# Editing an antibody against a HipA N-terminal domain-containing protein

The target, a HipA N-terminal domain-containing protein from Actinomycetes: MTDLEALRRVRGADVYKAGCLAASITRAKGGGTEFAYLPGYSGDPVASTLPVDAAPVISASGSVPAFFAGLLPEGHRLTVLRRAVKTSVNDELSLLLAVGADAPGDVQVYPSADSS

The starting antibody Fv, heavy and light variable domains: VH: DVQLQESGPSLVKPSQTLSLTCSVTGDFLGVLPKSWIRKFPGNRLEYMGFVKKSGSTKYNPSLKSRISITRDTSKNQYYLDLNSVTTEDTATYYCANFPYAYWGQGTLVTVSA VL: DIVLTQSPATLSVTPGNSVSLSCRASQSVDPNLHWYQQKSHESPRLLIKYVSKLLSGIPSRFSGSGSGTDFTLSINSVETEDFGMYFCQQEYQGRYTFGGGTKLEIK

Co-folded model of the target and the binder:
């Protein structure tokens, strides 16, 4: 494992659906996140709860949308992951970035290289 | 800080296996898949494939019979093996983070008798 | 497979003038179209992702536009450091291809 605590400095994520870049998740003011489909995206929804034509989804205080939170490990494995990322509390985006590239199924999440 | 560095032989004989190493240093790069891309004489770029941290791979179908991309997570190194090379495999080989933003400096490999 | 056709192959320009570089896809790749710059003896550098999103540190004289199958990289008031190769790249449905490139050179 490389330095996973660096993920806390990552400001955004690229979301792929079925091998197609579909959406972004970015850190929002107030400590939450914003999920938004890219302009022009016309493929399948990332999840049934995230329709393509919906407004951006704002998640509060350290959270990501429920679909992505469901990709995180649970129980003891979550505790181990939080230690490896060295996140203080409720930084689900950093946790998601640690596991998202290898998520099962057709949705993957990668640290955005430069989404200023 | 992120750095990728390609290494390996600069000259390979036809029919041999071209083997390259990508050494990675930096923050979160270990969670990103590592890609190999090559640039032929005449400036054509070809995406060769990638490997995820888990070891899962995806290859360009035109290379699938000859290519192997592997990794050693303890060394943070990623490897390209291209079998049965010909002079048409002469190119500058780059490793990069998938999907796109961080590239090594590239290494020229010449395939010649 | 998805083919990206860039035109012109070579574009000669006097610094200070504006240019547009074309990338046409054989089928829709929107928004999975990106632009790279590669100067002599350097690695490719990502300029624009998702058709029009300019990366941090890239001068604002660069912009991207287009949709569907037709995409454009525009450079307002070309500067001497802008000369080099420009490539478009698509990653639609797990297929990753580059265009043949446009060489931007001094007139």
């Amino acid at each position: 494992m490389t330095d996973l605590e660096a993920l806390r400095r990552v400001r955004g994520a690229d979301v792929y659906k079925a091998g197609c870049l579909a959406a972004s998740i970015t850190r929002a003011k107030g400590g939450g996140t914003e999920f938004a489909y890219l302009p022009g995206y016309s493929g399948d929804p990332v999840a049934s709860t995230l329709p393509v034509d919906a407004a951006p989804v704002i998640s509060a205080s350290g959270s990501v949308p429920a679909f992505f939170a469901g990709l995180l490990p649970e129980g003891h494995r979550l505790t181990v992951l939080r230690r490896a990322v060295k996140t203080s509390v409720n930084d689900e985006l950093s946790l998601l970035l640690a596991v998202g590239a290898d998520a099962p199924g057709d949705v993957q999440v990668y640290p955005s290289a430069d989404s200023s | 800080d992120v750095q990728l560095q390609e290494s390996g032989p600069s000259l390979v004989k036809p029919s041999q296996t071209l083997s390259l190493t990508c050494s990675v240093t930096g923050d979160f790069l270990g969670v990103l898949p590592k890609s190999w891309i090559r640039k032929f004489p005449g400036n054509r770029l070809e995406y060769m494939g990638f490997v995820k941290k888990s070891g899962s791979t995806k290859y360009n179908p035109s290379l699938k019979s000859r290519i192997s991309i592997t990794r050693d997570t303890s060394k943070n190194q990623y490897y390209l093996d291209l079998n049965s090379v010909t002079t048409e495999d002469t190119a500058t080989y780059y490793c990069a983070n998938f999907p796109y933003a961080y590239w090594g400096q590239g290494t020229l490999v010449t395939v010649s008798a | 497979d998805i083919v990206l056709t860039q035109s012109p192959a070579t574009l000669s320009v006097t610094p200070g003038n504006s240019v547009s570089l074309s990338c046409r896809a054989s089928q829709s790749v929107d928004p999975n179209l990106h632009w790279y710059q590669q100067k002599s003896h350097e690695s490719p550098r990502l300029l624009i992702k998702y058709v029009s999103k300019l990366l941090s540190g890239i001068p604002s004289r660069f912009s991207g536009s287009g949709s569907g199958t037709d995409f454009t990289l525009s450079i307002n008031s070309v500067e001497t450091e802008d000369f080099g190769m420009y490539f478009c790249q698509q990653e639609y449905q797990g297929r990753y291809t580059f265009g043949g490139g446009t060489k931007l050179e001094i007139k």

The heavy chain meets a helical stretch of the target (A6, L7), the strand residues Y110 and P111, and the loop at A101 and D102. The light chain covers the target's D14 to L21 segment and its C-terminal tail. Numbering runs sequentially along each chain.

Every structure and binding effect here is computed rather than measured. Each candidate is compared with the baseline, the best design so far.

## CDR-H1 and the CDR3 loops

Heavy-chain L29 in CDR-H1 has no steady target contact, while light-chain G94 in CDR-L3 forms a backbone hydrogen bond with target G19. Does L29→M + G94→N do anything to predicted binding?

Yes, it strengthens it, and this candidate becomes the baseline. M29 makes no steady contact either, and N94 only grazes G19. Heavy-chain S54 gains a backbone hydrogen bond to target D102, which may help, but neither edit can be credited alone.

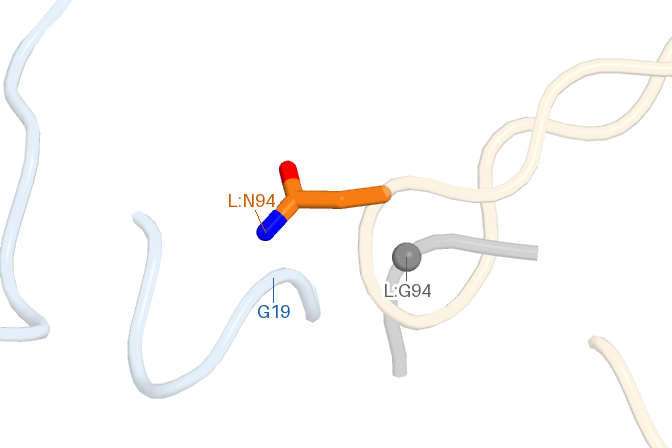
Light-chain G94→N beside target G19, with the old side chain gray, the new one orange and target residues blue. Throughout, dashed lines are the polar contacts of just the one model drawn; only those that persist from model to model count as bonds in the text.

Heavy-chain Y100 in CDR-H3 has no lasting contact. Light-chain Q93 rests on target C20 and bonds backbone to backbone with G19. Does Y100→F + Q93→G make the modelled antibody stick better?

No, predicted binding stays roughly where it was. F100 remains uninvolved, and G93 merely brushes target A18 and C20. New heavy-chain packing against target Y16, Y110 and P111 may offset the loss.

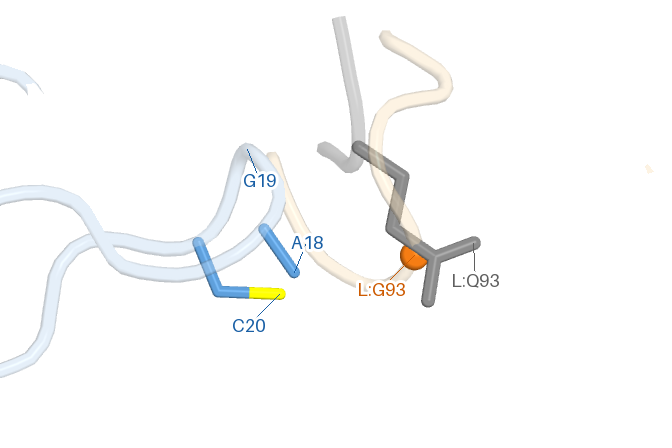
Light-chain Q93→G with target A18, G19 and C20.

In CDR-H1, heavy-chain D27 touches target A6 and shares a backbone hydrogen bond with D3, while heavy-chain L32 lies against target P111. Is D27→I + L32→T beneficial, detrimental or neutral?

The prediction is neutral. I27 still touches A6, T32 still touches P111, and heavy-chain F28 takes over the bond to D3. These contacts seem to tolerate quite different side chains.

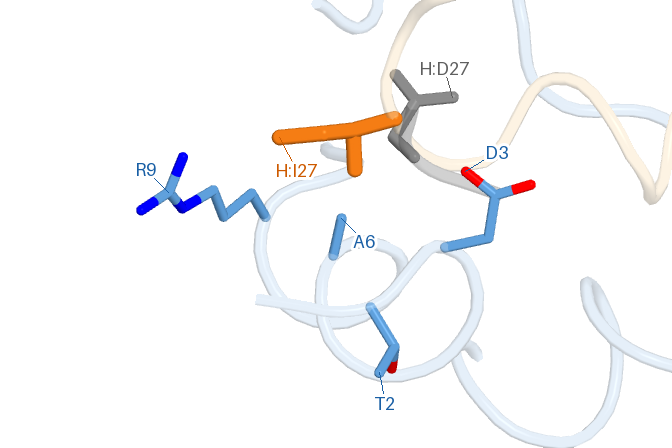
Heavy-chain D27→I with target T2, D3, A6 and R9.

Heavy-chain F28 nestles against target L7, V10 and P111, whereas heavy-chain Y100 has no steady partner. Does F28→L + Y100→F change predicted binding?

Yes, it weakens it. L28 reaches only A6 and L7, and F100 again finds no partner. Since Y100→F has already appeared in a neutral pair, suspicion falls on losing the aromatic ring, whose broad face suits this nonpolar patch.

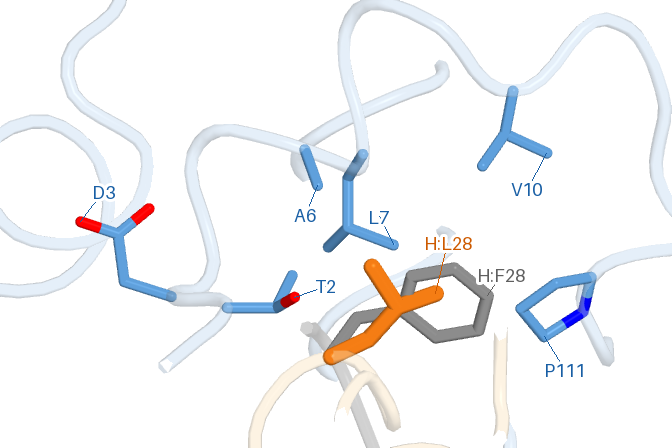
Heavy-chain F28→L with target T2, D3, A6, L7, V10 and P111.

Heavy-chain P33 sits against target Y110. Does P33→G improve the modelled grip?

No, it makes predicted binding worse. G33 loses that contact, and heavy-chain K52 lets go of target A101 and D102. Proline probably supplies both a surface for the tyrosine ring and a stiff backbone that positions its neighbours. Glycine offers neither.

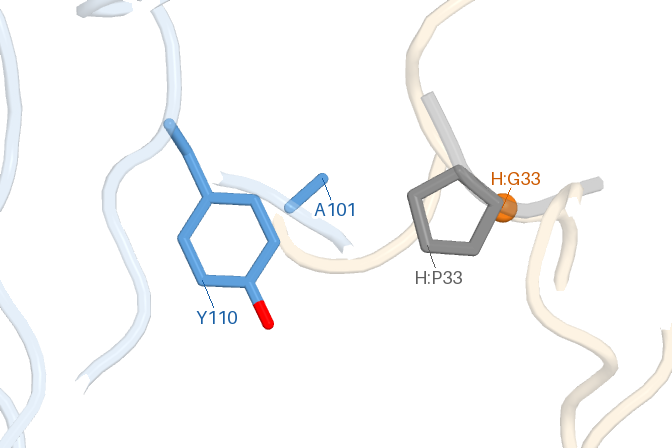
Heavy-chain P33→G with target A101 and Y110.

Heavy-chain F28 covers target L7, V10 and P111, and heavy-chain G30 makes no steady contact. Which label fits F28→Y + G30→Y: beneficial, detrimental or neutral?

Neutral, by prediction. Y28 keeps the same partners, as a similar ring might. Y30 reaches target L4, but the added contact brings no evident gain.

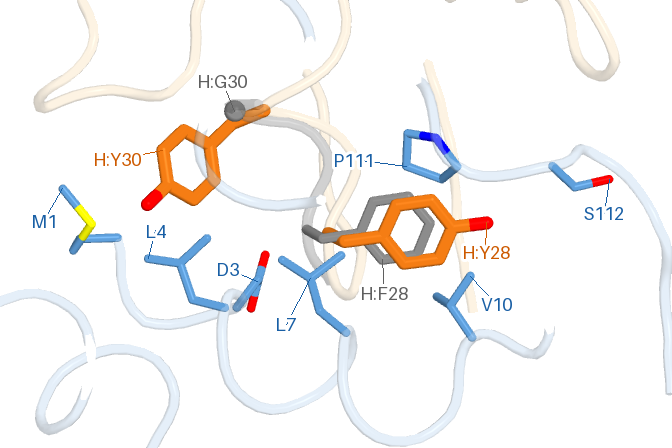
Heavy-chain F28→Y + G30→Y with target M1, D3, L4, L7, V10, P111 and S112.

## The D14 to L21 segment and neighbouring loops

Light-chain N32 in CDR-L1 touches target C20 and hydrogen bonds to the backbone of L21. Light-chain L54 in CDR-L2 bonds through its backbone to target S116. Does N32→D + L54→P affect predicted binding?

Yes, it weakens it greatly, and the complex can no longer be placed with confidence. Aspartate lacks asparagine's hydrogen-bond donor, and proline lacks a backbone NH. Either could be responsible.

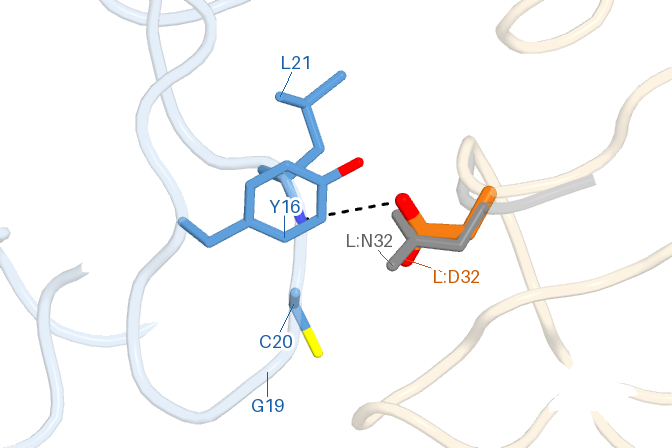
Light-chain N32→D with target Y16, G19, C20 and L21.

Heavy-chain P33 leans on target Y110, and light-chain N32 holds target C20 and the L21 backbone. Does P33→F + N32→M make for a tighter modelled complex?

No, predicted binding is far worse, again without a reliable arrangement. Methionine cannot replace the amide's hydrogen bond, and phenylalanine may crowd the space proline fills. The pair does not separate these possibilities.

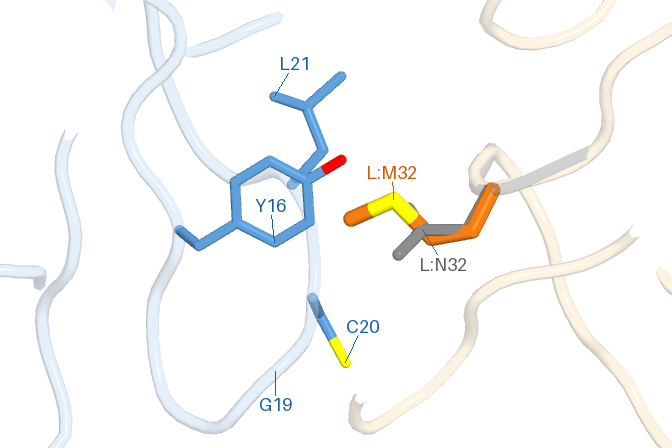
Light-chain N32→M, laid onto the earlier design's pose, with target Y16, G19, C20 and L21.

Heavy-chain K52 in CDR-H2 bonds to the backbone of target A101 and touches D102. Light-chain Y50 in CDR-L2 hydrogen bonds to target D14 and Y16 and lies against L21. Is K52→R + Y50→K beneficial, detrimental or neutral?

It is predicted to be detrimental. R52 keeps D102 but loses the A101 bond. K50 forms a salt bridge with D14 and touches L21 and L38, but drops the Y16 bond. The new charge pairing apparently cannot make up for what the two edits cost.

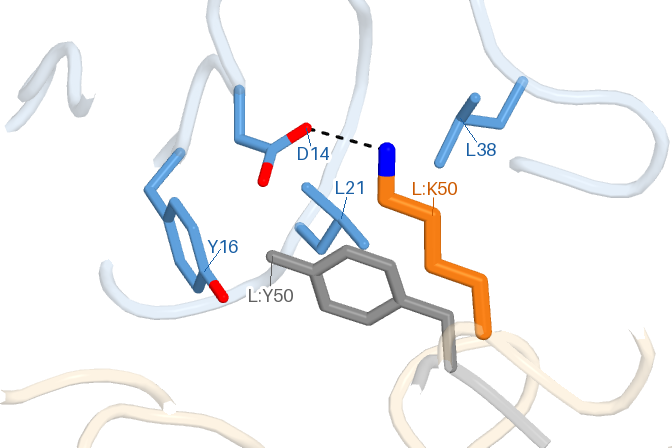
Light-chain Y50→K with target D14, Y16, L21 and L38.

Light-chain N32 contacts target C20 and the L21 backbone, and light-chain E91 in CDR-L3 touches and hydrogen bonds to target Y16. Does N32→Q + E91→D do anything to predicted binding?

Yes, it strengthens it, and both edits enter the baseline. Q32 bonds to the backbones of G19 and L21 while lying against C20 and L21. D91 only skims Y16 and G19, and heavy-chain K53 gains a backbone bond to target D102. Glutamine keeps the amide that aspartate and methionine lack and extends its reach, plausibly into room left by the shorter D91, though neither edit is tested alone.

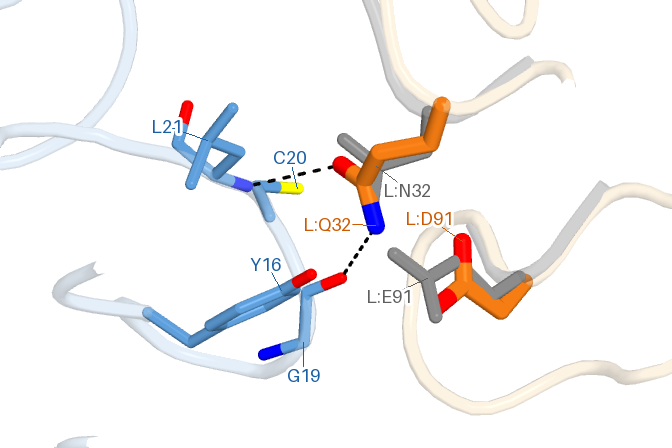
Light-chain N32→Q + E91→D with target Y16, G19, C20 and L21.

## The N-terminal helix, CDR-L3 and the tail

Heavy-chain F28 now contacts target A6, L7, V10 and P111, with a backbone bond to D3. Light-chain Q93 touches target C20 and bonds to G19. Does F28→Y + Q93→K help the modelled antibody stick?

No, predicted binding stays about level. Y28 keeps the packing but loses the D3 bond. K93 keeps both contacts, understandably, since the G19 bond uses only backbone atoms.

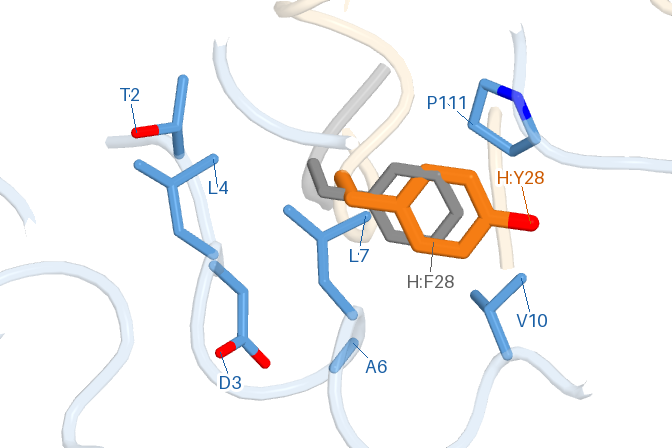
Heavy-chain F28→Y with target T2, D3, L4, A6, L7, V10 and P111.

Heavy-chain G30 just brushes target T2. Would you call G30→L beneficial, detrimental or neutral?

Neutral, as modelled. L30 only brushes D3 instead, so the added nonpolar bulk seems to find little to cover.

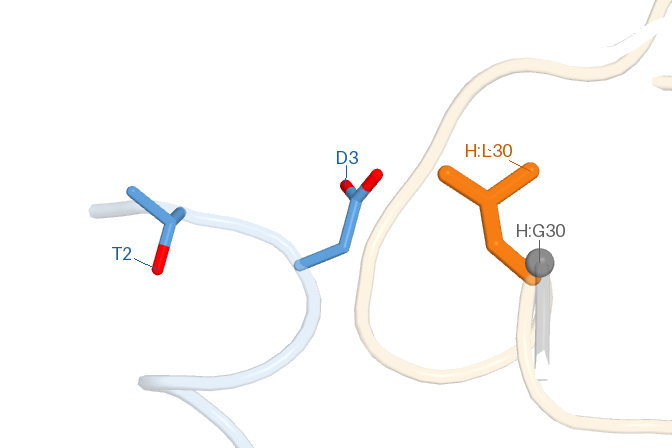
Heavy-chain G30→L with target T2 and D3.

Light-chain L55 in CDR-L2 touches target A113, and light-chain Y92 in CDR-L3 touches target C20. Does L55→W + Y92→K shift predicted binding at all?

Not really. W55 spans A113 and D114, and K92 still meets C20. The lysine's carbon chain may stand in for the ring, while extra contact with a probably flexible tail seems to add little.

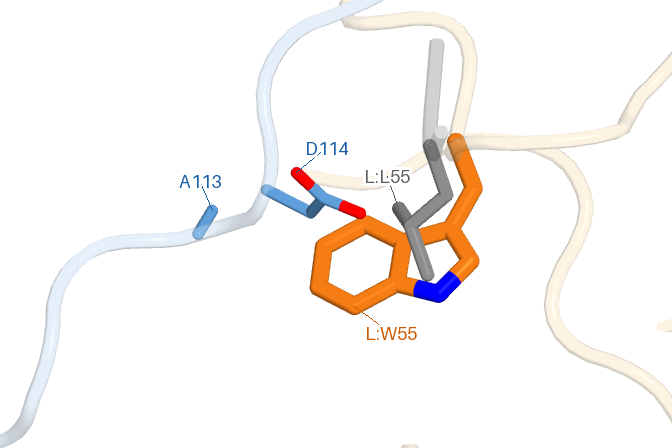
Light-chain L55→W with target A113 and D114.

Heavy-chain F28 still bonds to target D3 and covers A6, L7, V10 and P111. Does F28→Y alone give a better modelled hold?

No, predicted binding hardly moves. Here Y28 retains only A6, so the contacts do not explain the tie. Across these candidates, an aromatic ring tracks the outcome better than its exact partners do.

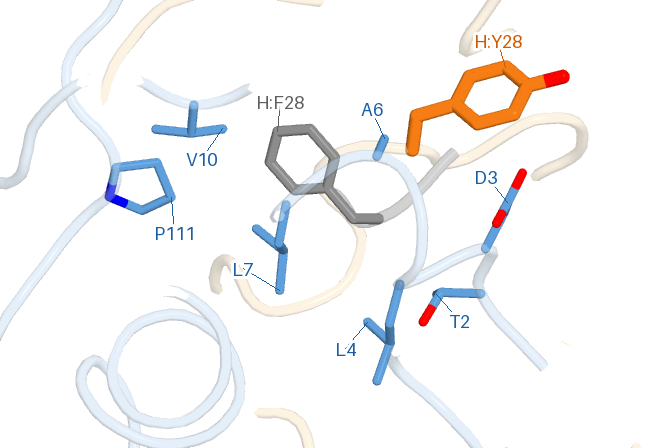
Heavy-chain F28→Y with target T2, D3, L4, A6, L7, V10 and P111.

## CDR-L2, its framework neighbour and the flanking contacts

Light-chain K49, a framework residue, touches target A113. Light-chain Y50 bonds to target D14 and Y16 and rests on L21. Is K49→R + Y50→V beneficial, detrimental or neutral?

It comes out neutral in the prediction. V50 keeps only L21, while R49 forms a salt bridge with D14. Arginine may compensate for the lost hydrogen bonds, so tyrosine is not indispensable in this pairing.

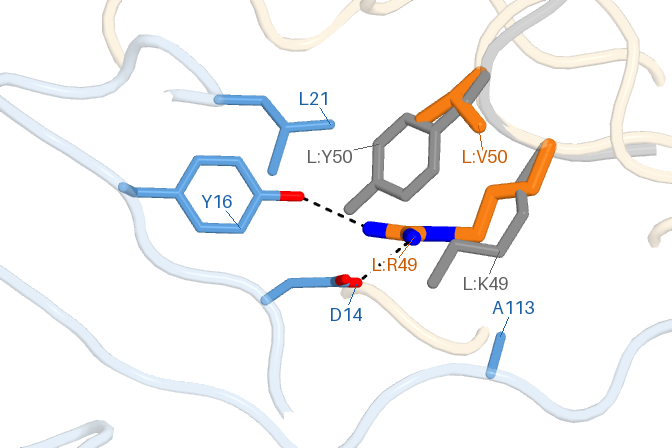
Light-chain K49→R + Y50→V with target D14, Y16, L21 and A113.

Heavy-chain F28 holds the patch formed by target A6, L7, V10 and P111, and heavy-chain K52 engages target A101 and D102. Does F28→Q + K52→Y alter predicted binding?

Yes, it weakens it greatly. Q28 leaves the patch and only grazes D3. Y52 touches A101 and D102 without the hydrogen bond, and heavy-chain K53 loses its bond to D102. Both edits echo earlier losses at these positions, and either could dominate.

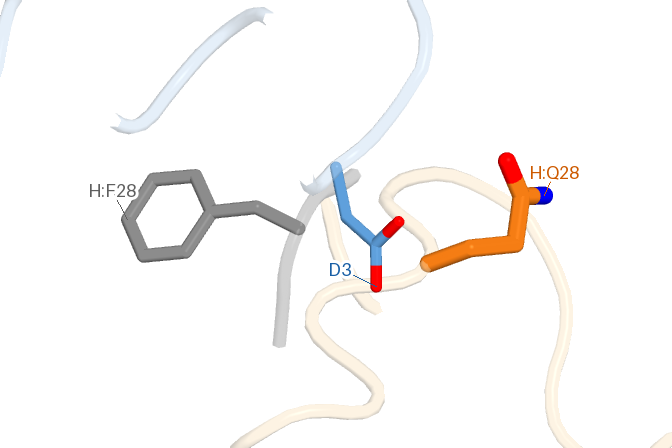
Heavy-chain F28→Q near target D3, with the old binder laid onto the new pose.

Light-chain Q93 lies against target C20 and shares a backbone bond with G19. Does Q93→K alone tighten the modelled complex?

No, predicted binding is much the same. K93 preserves both contacts, and light-chain S56 gains a hydrogen bond to target D114. Side-chain identity seems to matter little at 93.

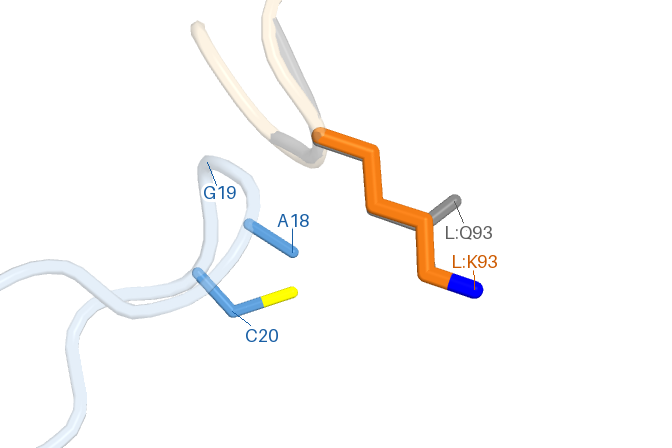
Light-chain Q93→K with target A18, G19 and C20.

Light-chain K49 rests against target A113. Is K49→H beneficial, detrimental or neutral?

It is predicted to be beneficial, and it joins the baseline. H49 hardly reaches A113, and light-chain L55 loses its contact there too, so the contacts do not explain the gain. A compact, mostly uncharged side chain may simply fit better.

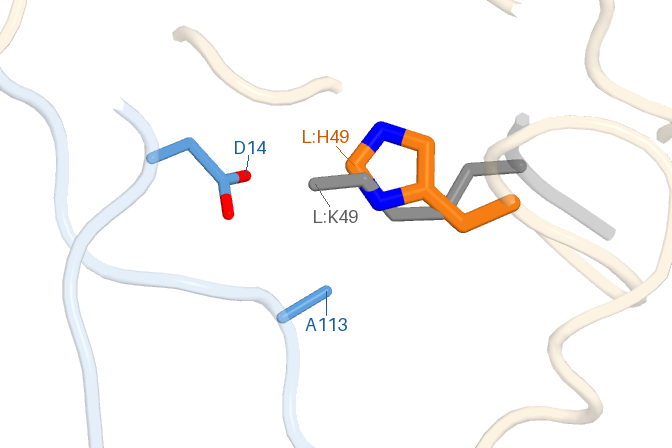
Light-chain K49→H with target D14 and A113.

## What the target wants

The best design carries heavy-chain L29→M and light-chain N32→Q + K49→H + E91→D + G94→N. It is predicted to bind far better than the start, with a confidently modelled interface.

Its sequence: VH: DVQLQESGPSLVKPSQTLSLTCSVTGDFMGVLPKSWIRKFPGNRLEYMGFVKKSGSTKYNPSLKSRISITRDTSKNQYYLDLNSVTTEDTATYYCANFPYAYWGQGTLVTVSA VL: DIVLTQSPATLSVTPGNSVSLSCRASQSVDPQLHWYQQKSHESPRLLIHYVSKLLSGIPSRFSGSGSGTDFTLSINSVETEDFGMYFCQQDYQNRYTFGGGTKLEIK

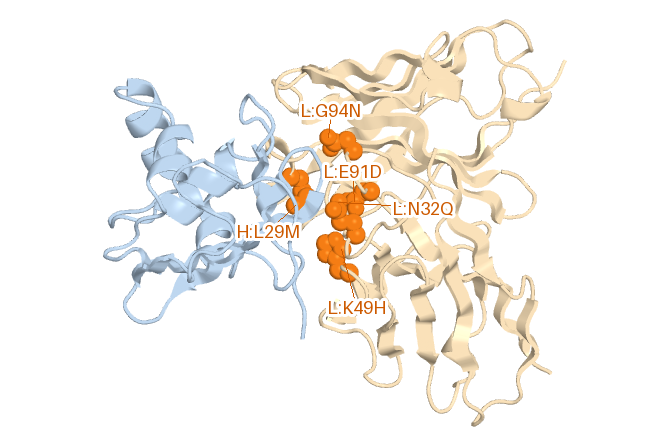
The whole final complex, with the target pale blue, the binder pale orange and side chains that differ from the start as orange spheres.

On the heavy chain, the predictions favor an aromatic residue at 28 facing the target's nonpolar N-terminal helix, proline at 33 against target Y110, and lysine at 52 bonding to the target's A101 backbone. Heavy-chain K53 and S54 add bonds to target D102.

On the light chain, they favor an amide at 32 for the target's G19 to L21 backbone, best as glutamine paired with aspartate at 91. They also favor histidine at 49, and that design keeps Y50 bonded to target D14 and Y16, and L54 bonded to target S116.

Heavy-chain 27, 30 and 32 and light-chain 55, 92 and 93 tolerate the changes tried without predicted gain. The clearest thing to avoid is glycine at heavy-chain 33. Paired edits also caution against losing the ring at heavy-chain 28, the lysine at heavy-chain 52 or the amide at light-chain 32, and against proline at light-chain 54.